User: A lone histidine sits on a helix in this site on the WbqC-like protein from Bacillales. How does my nanobody meet that surface?

Target sequence: MKCAIMQPTYLPWAGYFSLLSSVDSFVFLDDVQFSRRSWQQRNRILFNNQEQYLTVPILKGGKDKQLISEVRIDNTKPWRRKHIQTLKQAYMKHPYGKEIVFLLEECINSDHKLLGDLNISIIRKIAKKLDLHPTFHLSSELPMKGRKSAYLINICHYLNMDTYISPPGSKVYIEEEGLFSESDIGLAYHQYHPKPYTQIGSSSFISHLSIVDMLANLGPEATKKALKEGSK

Starting nanobody: QVQLVESGGGLVQAGGSLRLSCAASGITFKYSFMAWYRQDPGKQRALVARIARRGKAYYDDSVKGRFTISRDNAKNTVHLQMNSLKPEDTAVYYCNAYDLNETENYWGQGTQVTVSS

In silico complex, binder last:
Amino acid sequence: MKCAIMQPTYLPWAGYFSLLSSVDSFVFLDDVQFSRRSWQQRNRILFNNQEQYLTVPILKGGKDKQLISEVRIDNTKPWRRKHIQTLKQAYMKHPYGKEIVFLLEECINSDHKLLGDLNISIIRKIAKKLDLHPTFHLSSELPMKGRKSAYLINICHYLNMDTYISPPGSKVYIEEEGLFSESDIGLAYHQYHPKPYTQIGSSSFISHLSIVDMLANLGPEATKKALKEGSK
Amino acid sequence: QVQLVESGGGLVQAGGSLRLSCAASGITFKYSFMAWYRQDPGKQRALVARIARRGKAYYDDSVKGRFTISRDNAKNTVHLQMNSLKPEDTAVYYCNAYDLNETENYWGQGTQVTVSS
């Protein structure tokens, strides 16, 4: 049984879903510190021949130490309408644009107060569209505490998982701590190599955009196939 | 309050056996790596054996095949069965718990093991 543990992010890129597709359980790590202007609240799309950010505005907490699960969306700003309008202008005429834009419109128009809830809702809807069905958990709903490798191992033990599949960005601290080598939990690192696809609106391929760009150009079936091919 | 209480140390002739025990309280035992360390006279404390929650064990090369670490999660105890003891095994042995939930190390007071020629 394989497990991945990742922070919920806004409109994630294809690598996020490639990792999600490789596991039996996927844990949203929502009880760790929020980072402003990170992928937790924004991502990039292709519009007017250039990358554009879509950023979800948040209410400023009185402190810099908010957990992801505590972050409130600033719904006093018309961000929902702006994001939907931008997505329509960027993607509605793409081969699969109508389908993907309407799915995102449904998610974005839902009355979520919390940034984490919005992100998780979108990720689950996109995963379902890609026919990806891991068991989902929220770390905030589990009885474990901790940070770094100790927390990852503890979550895997609680869920009766055998192997942790890590994103590559965690490699340095995981190897420095060395806790996995002393544990009952196997460790592997996920590799996803983005490959060019027919990308409307750019003269050369722009990688590492939101998966929305791939979905609008290729559709769900070809996107799922590309996730598998990129993880080889 | 965390307490690790070692027992089972003592004097034994070379080739003999001892069984060390450590009773833990005040920690979440099932979320801890349990270990035995030893401190030779005039040296730093060194890892002897460690055991993960499900029983995967690590042994220092000098004790492999002679020592066996085990744990009882229901009784919150960890044991070190020491066979074929050698004079160079003479040391103070310490129980250690690394609590993954609190990310803290805890130590016992140690128990003396002396192996005579």

Expert: Every structure and binding outcome here is computed, and none is measured. Numbering runs sequentially along each chain, without an antibody scheme.

That histidine, target H157, lies against R53 in the binder's CDR2, a loop that also reaches target M161, D162, S183 and D184. CDR1 rests on target N154, E182 and S183, while CDR3 spans target K145, A150, I153, N154 and L179. This design is the first incumbent, the running best against which a variant is judged.

User: What does F33H do in the binder's CDR1?

Expert: It gives a predicted loss. F33 lies against target E182 and S183, and the histidine variant cannot be placed reliably. A smaller, more polar ring may cover that patch less well.

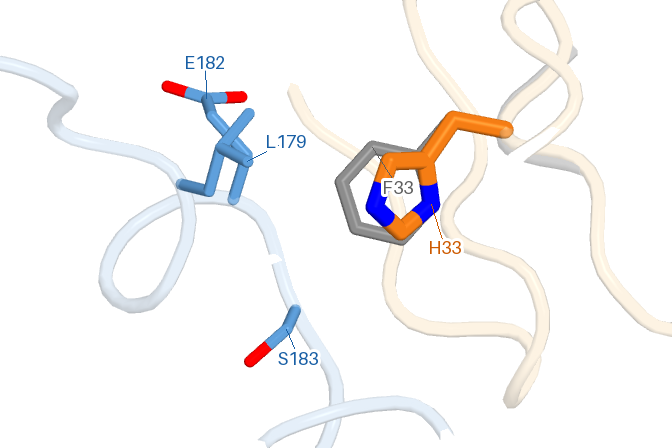
F33H is overlaid on the incumbent's pose near target L179, E182 and S183, with the old side chain gray, the new one orange and target residues blue. Each close-up shows one of several predicted models, with close polar atoms joined by dashes; the text goes by what most predictions agree on, which may be fewer bonds.

User: And N101D, in CDR3?

Expert: That is also a predicted loss. Binder N101 hydrogen-bonds to target N154 and the K145 backbone. Aspartate's side chain cannot donate a hydrogen bond, which may matter, though its pose is too uncertain to tell.

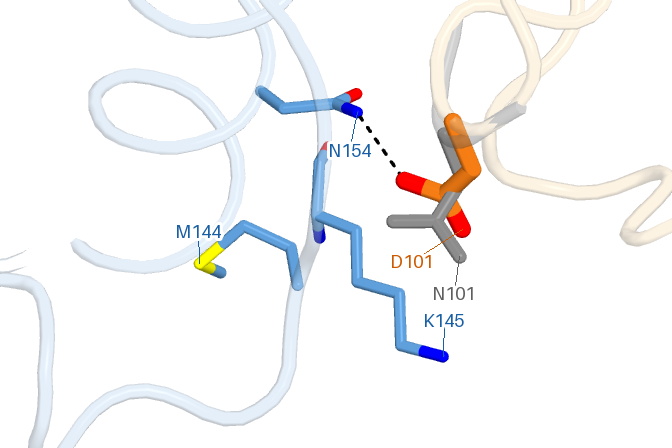
N101D is shown with target M144, K145 and N154.

User: What about N101W?

Expert: A predicted gain makes this variant the incumbent. Tryptophan gives up the asparagine's hydrogen bonds and settles against target P143 and M144. Covering these nonpolar residues with a broad ring appears to be worth more.

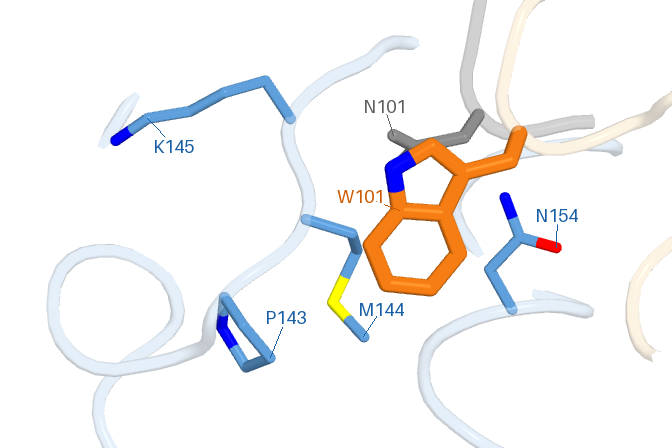
N101W is shown with target P143, M144, K145 and N154.

User: How does R53L fare in CDR2?

Expert: It brings a predicted gain and is carried forward with W101. Leucine keeps the contact with target H157, and its backbone now hydrogen-bonds to D184. Binder Y31 picks up target M144 and H157, and binder R54 bonds to the C156 backbone. Meanwhile, binder K56 loses a bond to target S181, and L100 leaves target I153. The shorter, uncharged side chain may let the loops seat better around the histidine.

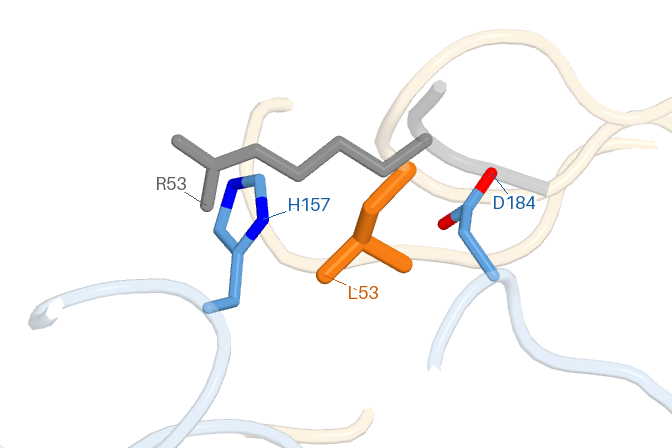
R53L appears beside target H157 and D184.

User: What happens with L100S in CDR3?

Expert: The predicted loss is large. Binder L100 sits against target A150, with a backbone hydrogen bond to N154. Serine yields no dependable pose, plausibly because it removes the nonpolar bulk facing that helix.

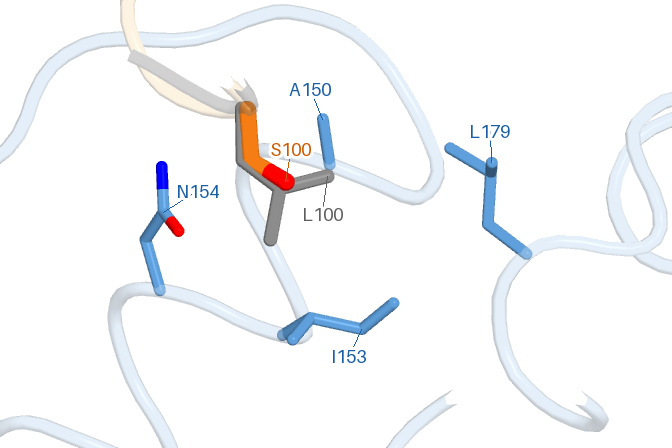
L100S is overlaid on the incumbent's pose near target A150, I153, N154 and L179.

User: And A52N in CDR2?

Expert: This substitution causes a large predicted loss. The alanine's methyl touches target S183, and there may be no room for a longer, polar group. The variant's own contacts remain uncertain.

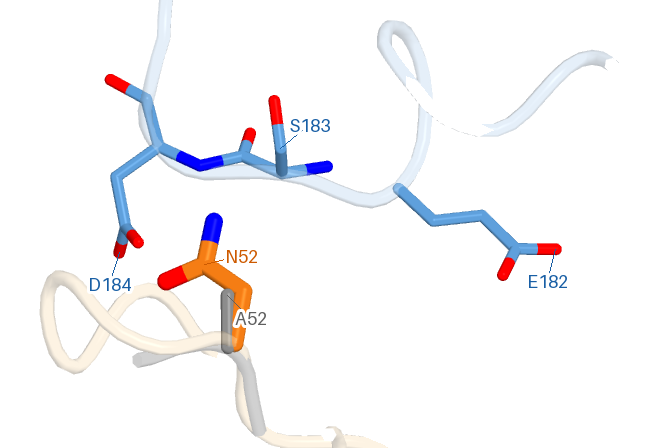
A52N is overlaid on the incumbent's pose near target E182, S183 and D184.

User: What does L100Y do?

Expert: It produces a large predicted loss. Leucine's fit against target A150 gives way to an unresolved arrangement. Since small serine and bulky tyrosine both lose, the position probably needs a particular size and nonpolar shape.

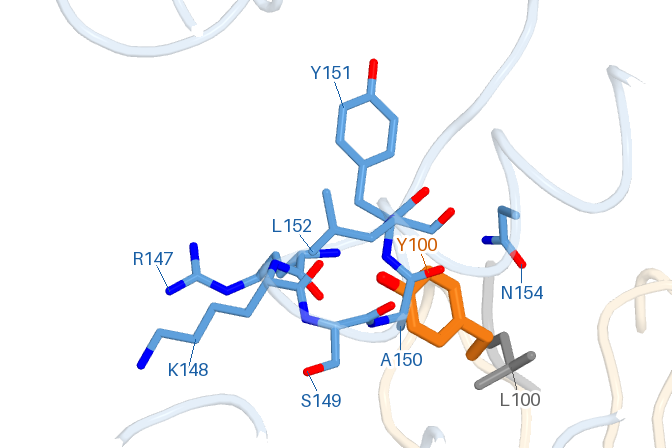
L100Y is overlaid on the incumbent's pose near target R147, A150, Y151 and N154.

User: How about Y31Q in CDR1?

Expert: A large loss is predicted. Binder Y31 spreads across target M144, N154 and H157, whereas the glutamine variant finds no convincing placement. A flexible amide is probably a poor replacement for that flat ring.

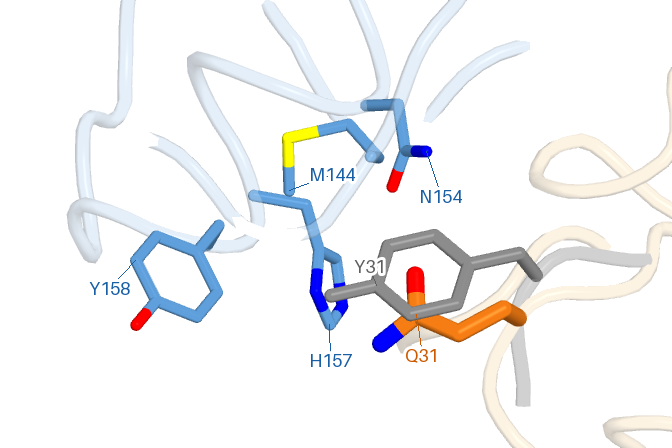
Y31Q is shown with target M144, N154, H157 and Y158.

User: And F33S?

Expert: Here too the predicted loss is large, and the pose is unreliable. Serine removes the ring that covers target E182 and S183. Histidine's milder loss, though on an earlier incumbent, suggests that ring bulk matters.

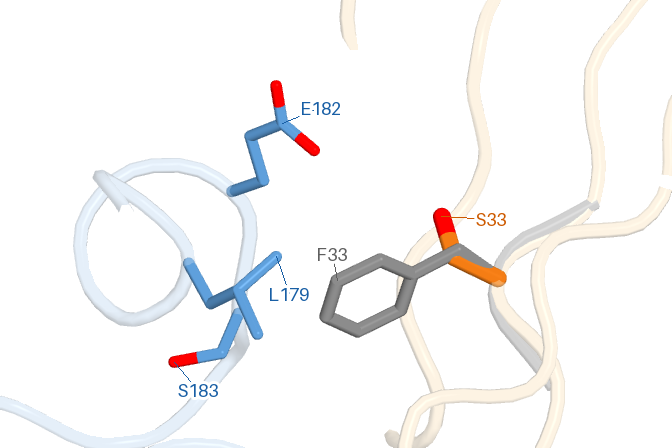
F33S is overlaid on the incumbent's pose near target L179, E182 and S183.

User: What comes of R54W in CDR2?

Expert: It leads to a large predicted loss. In the incumbent, R54 forms a salt bridge with target D162 and hydrogen-bonds to H157 and the backbones of C156 and M161. Rigid, neutral tryptophan probably cannot reproduce this network, and no trustworthy pose emerges.

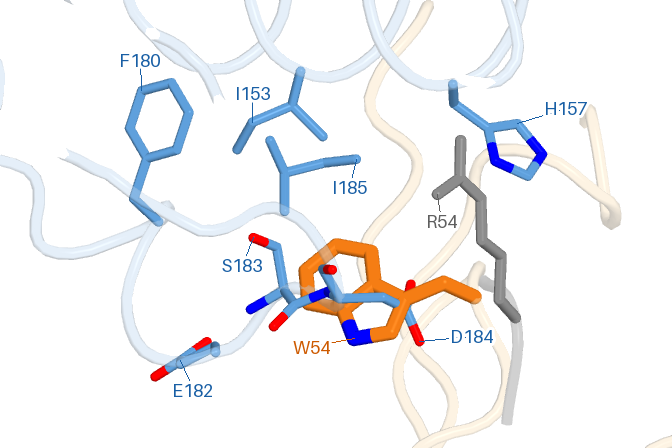
R54W is overlaid on the incumbent's pose near target I153, H157, D184 and I185.

User: What about T103F in CDR3?

Expert: The result is a large predicted loss. Binder T103 only grazes target G146, R147 and A150, and the variant cannot be positioned with confidence. Those light contacts do not explain the size of the loss.

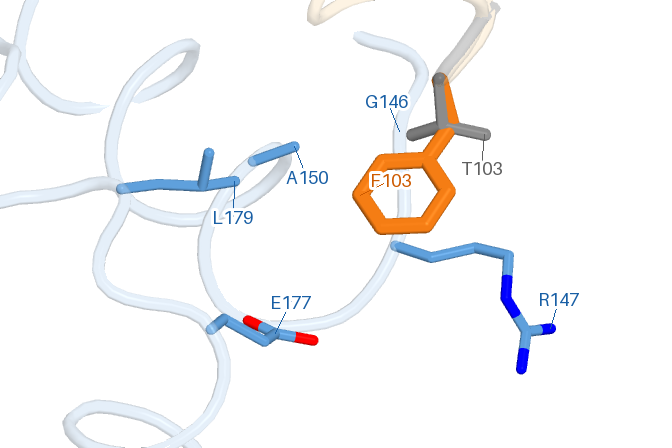
T103F is overlaid on the incumbent's pose near target G146, R147, A150 and L179.

User: How does G55H do in CDR2?

Expert: It earns a predicted gain and joins L53 and W101 in the incumbent. Glycine and histidine make the same backbone hydrogen bond to target D184, so the new ring offers no direct explanation. Elsewhere, binder K56 regains its bond to the target's S181 backbone and L100 returns to target I153, suggesting an indirect effect on how the loops sit.

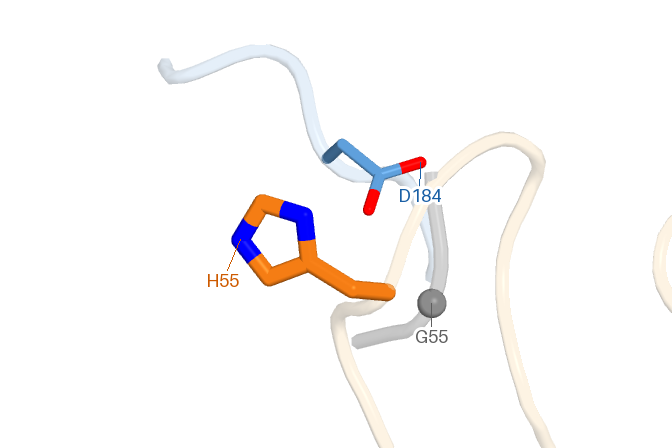
G55H appears beside target D184.

User: And W101D?

Expert: That variant shows a large predicted loss. Tryptophan covers target P143, M144 and K145, while aspartate keeps only K145, bonding to its backbone. New contacts from binder F33 to target L179 and from L100 to target N154 do not compensate. Aspartate now trails both asparagine and tryptophan, so this spot seems to favor nonpolar coverage over negative charge, despite the nearby lysine.

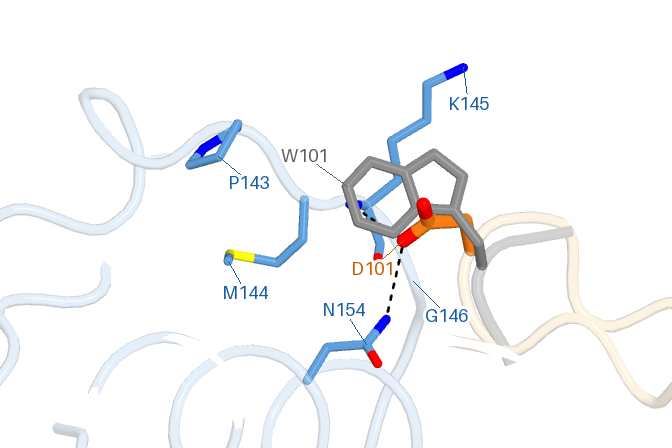
W101D is shown with target P143, M144, K145, G146 and N154.

User: What does T103F do now that H55 is present?

Expert: Again, a large predicted loss. Threonine just brushes target R147, whereas phenylalanine presses on A150. Binder Y31, Y98 and L100 lose their contacts with target M144, L179 and I153, respectively. The ring may act as a wedge, gaining a local contact at its neighbors' expense.

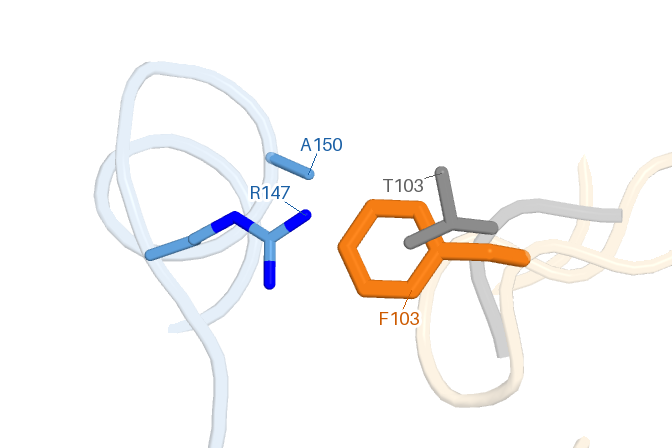
T103F appears beside target R147 and A150.

User: What about L100P?

Expert: Proline brings a large predicted loss. Leucine now rests on target A150 and I153, and the variant has no clear placement. Proline shortens the side chain's reach and constrains the backbone, either of which could spoil that fit.

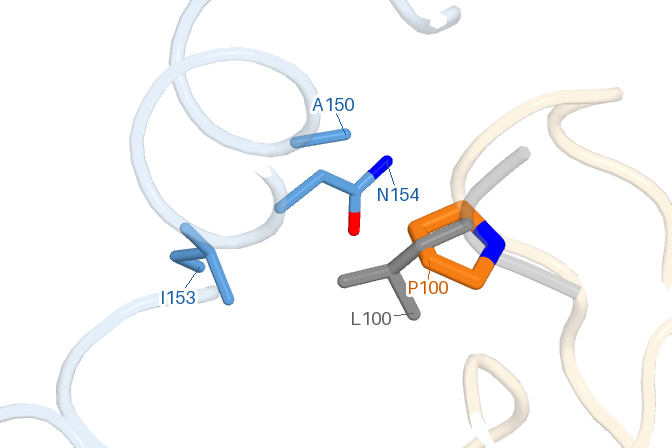
L100P is overlaid on the incumbent's pose near target A150, I153 and N154.

User: How does R54K compare?

Expert: It comes out as a large predicted loss. Lysine still lies against target H157 and D184 and keeps the backbone bond to D184, but lacks arginine's hydrogen bonds to H157 and the M161 backbone. Binder Y31 also leaves target M144, and W101 and E102 both lose target K145. Positive charge alone seems insufficient, and arginine's branched, hydrogen-donating tip is the likely difference.

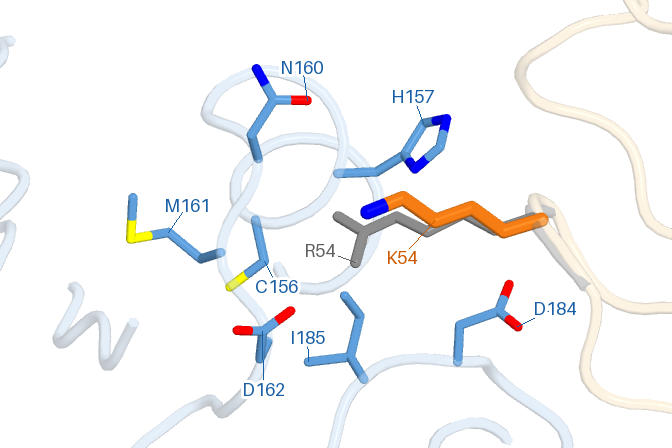
R54K is shown with target H157, M161, D162 and D184.

User: And Y31H?

Expert: This is a predicted loss. Histidine stays against target N154 and adds a hydrogen bond to it, but gives up tyrosine's contacts with M144 and H157. Together with the glutamine result, this suggests that broad aromatic coverage matters most here.

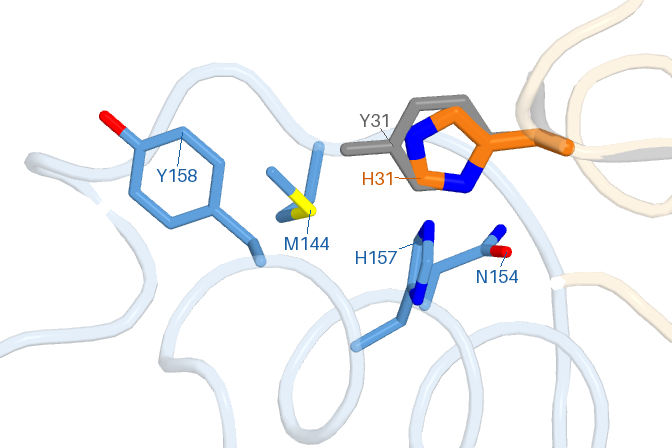
Y31H is shown with target M144, N154, H157 and Y158.

User: Which design is best overall, and what does this target want from a binder?

Expert: The incumbent carrying R53L, G55H and N101W is best. It shows a large predicted gain over the start, with moderate confidence in the modelled interface.

Final nanobody: QVQLVESGGGLVQAGGSLRLSCAASGITFKYSFMAWYRQDPGKQRALVARIALRHKAYYDDSVKGRFTISRDNAKNTVHLQMNSLKPEDTAVYYCNAYDLWETENYWGQGTQVTVSS

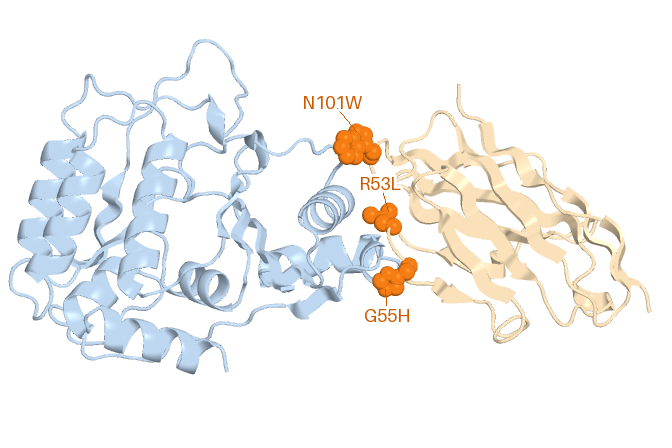
The whole final complex is shown with the target pale blue, the binder pale orange and the R53L, G55H and N101W side chains as orange spheres.

The predictions favor broad aromatic side chains on the binder: Y31 across target M144, N154 and H157, F33 on target E182 and S183, and W101 over target P143, M144 and K145. They also favor leucine at binder position 100, against target A150 and I153, and at position 53, against target H157.

The polar anchor appears to be CDR2, where R54 bonds to target H157 and M161 and the backbone of positions 53 to 56 holds target D184. Histidine is preferred to glycine at 55, perhaps indirectly. Binder R50, K56, Y98 and E102 also touch the target, but no variant tests them.

The predictions argue against shrinking the rings at 31 and 33, placing aspartate at 101, or swapping L100 for serine, tyrosine or proline. They also disfavor adding bulk at A52 or T103 and replacing R54, even with lysine.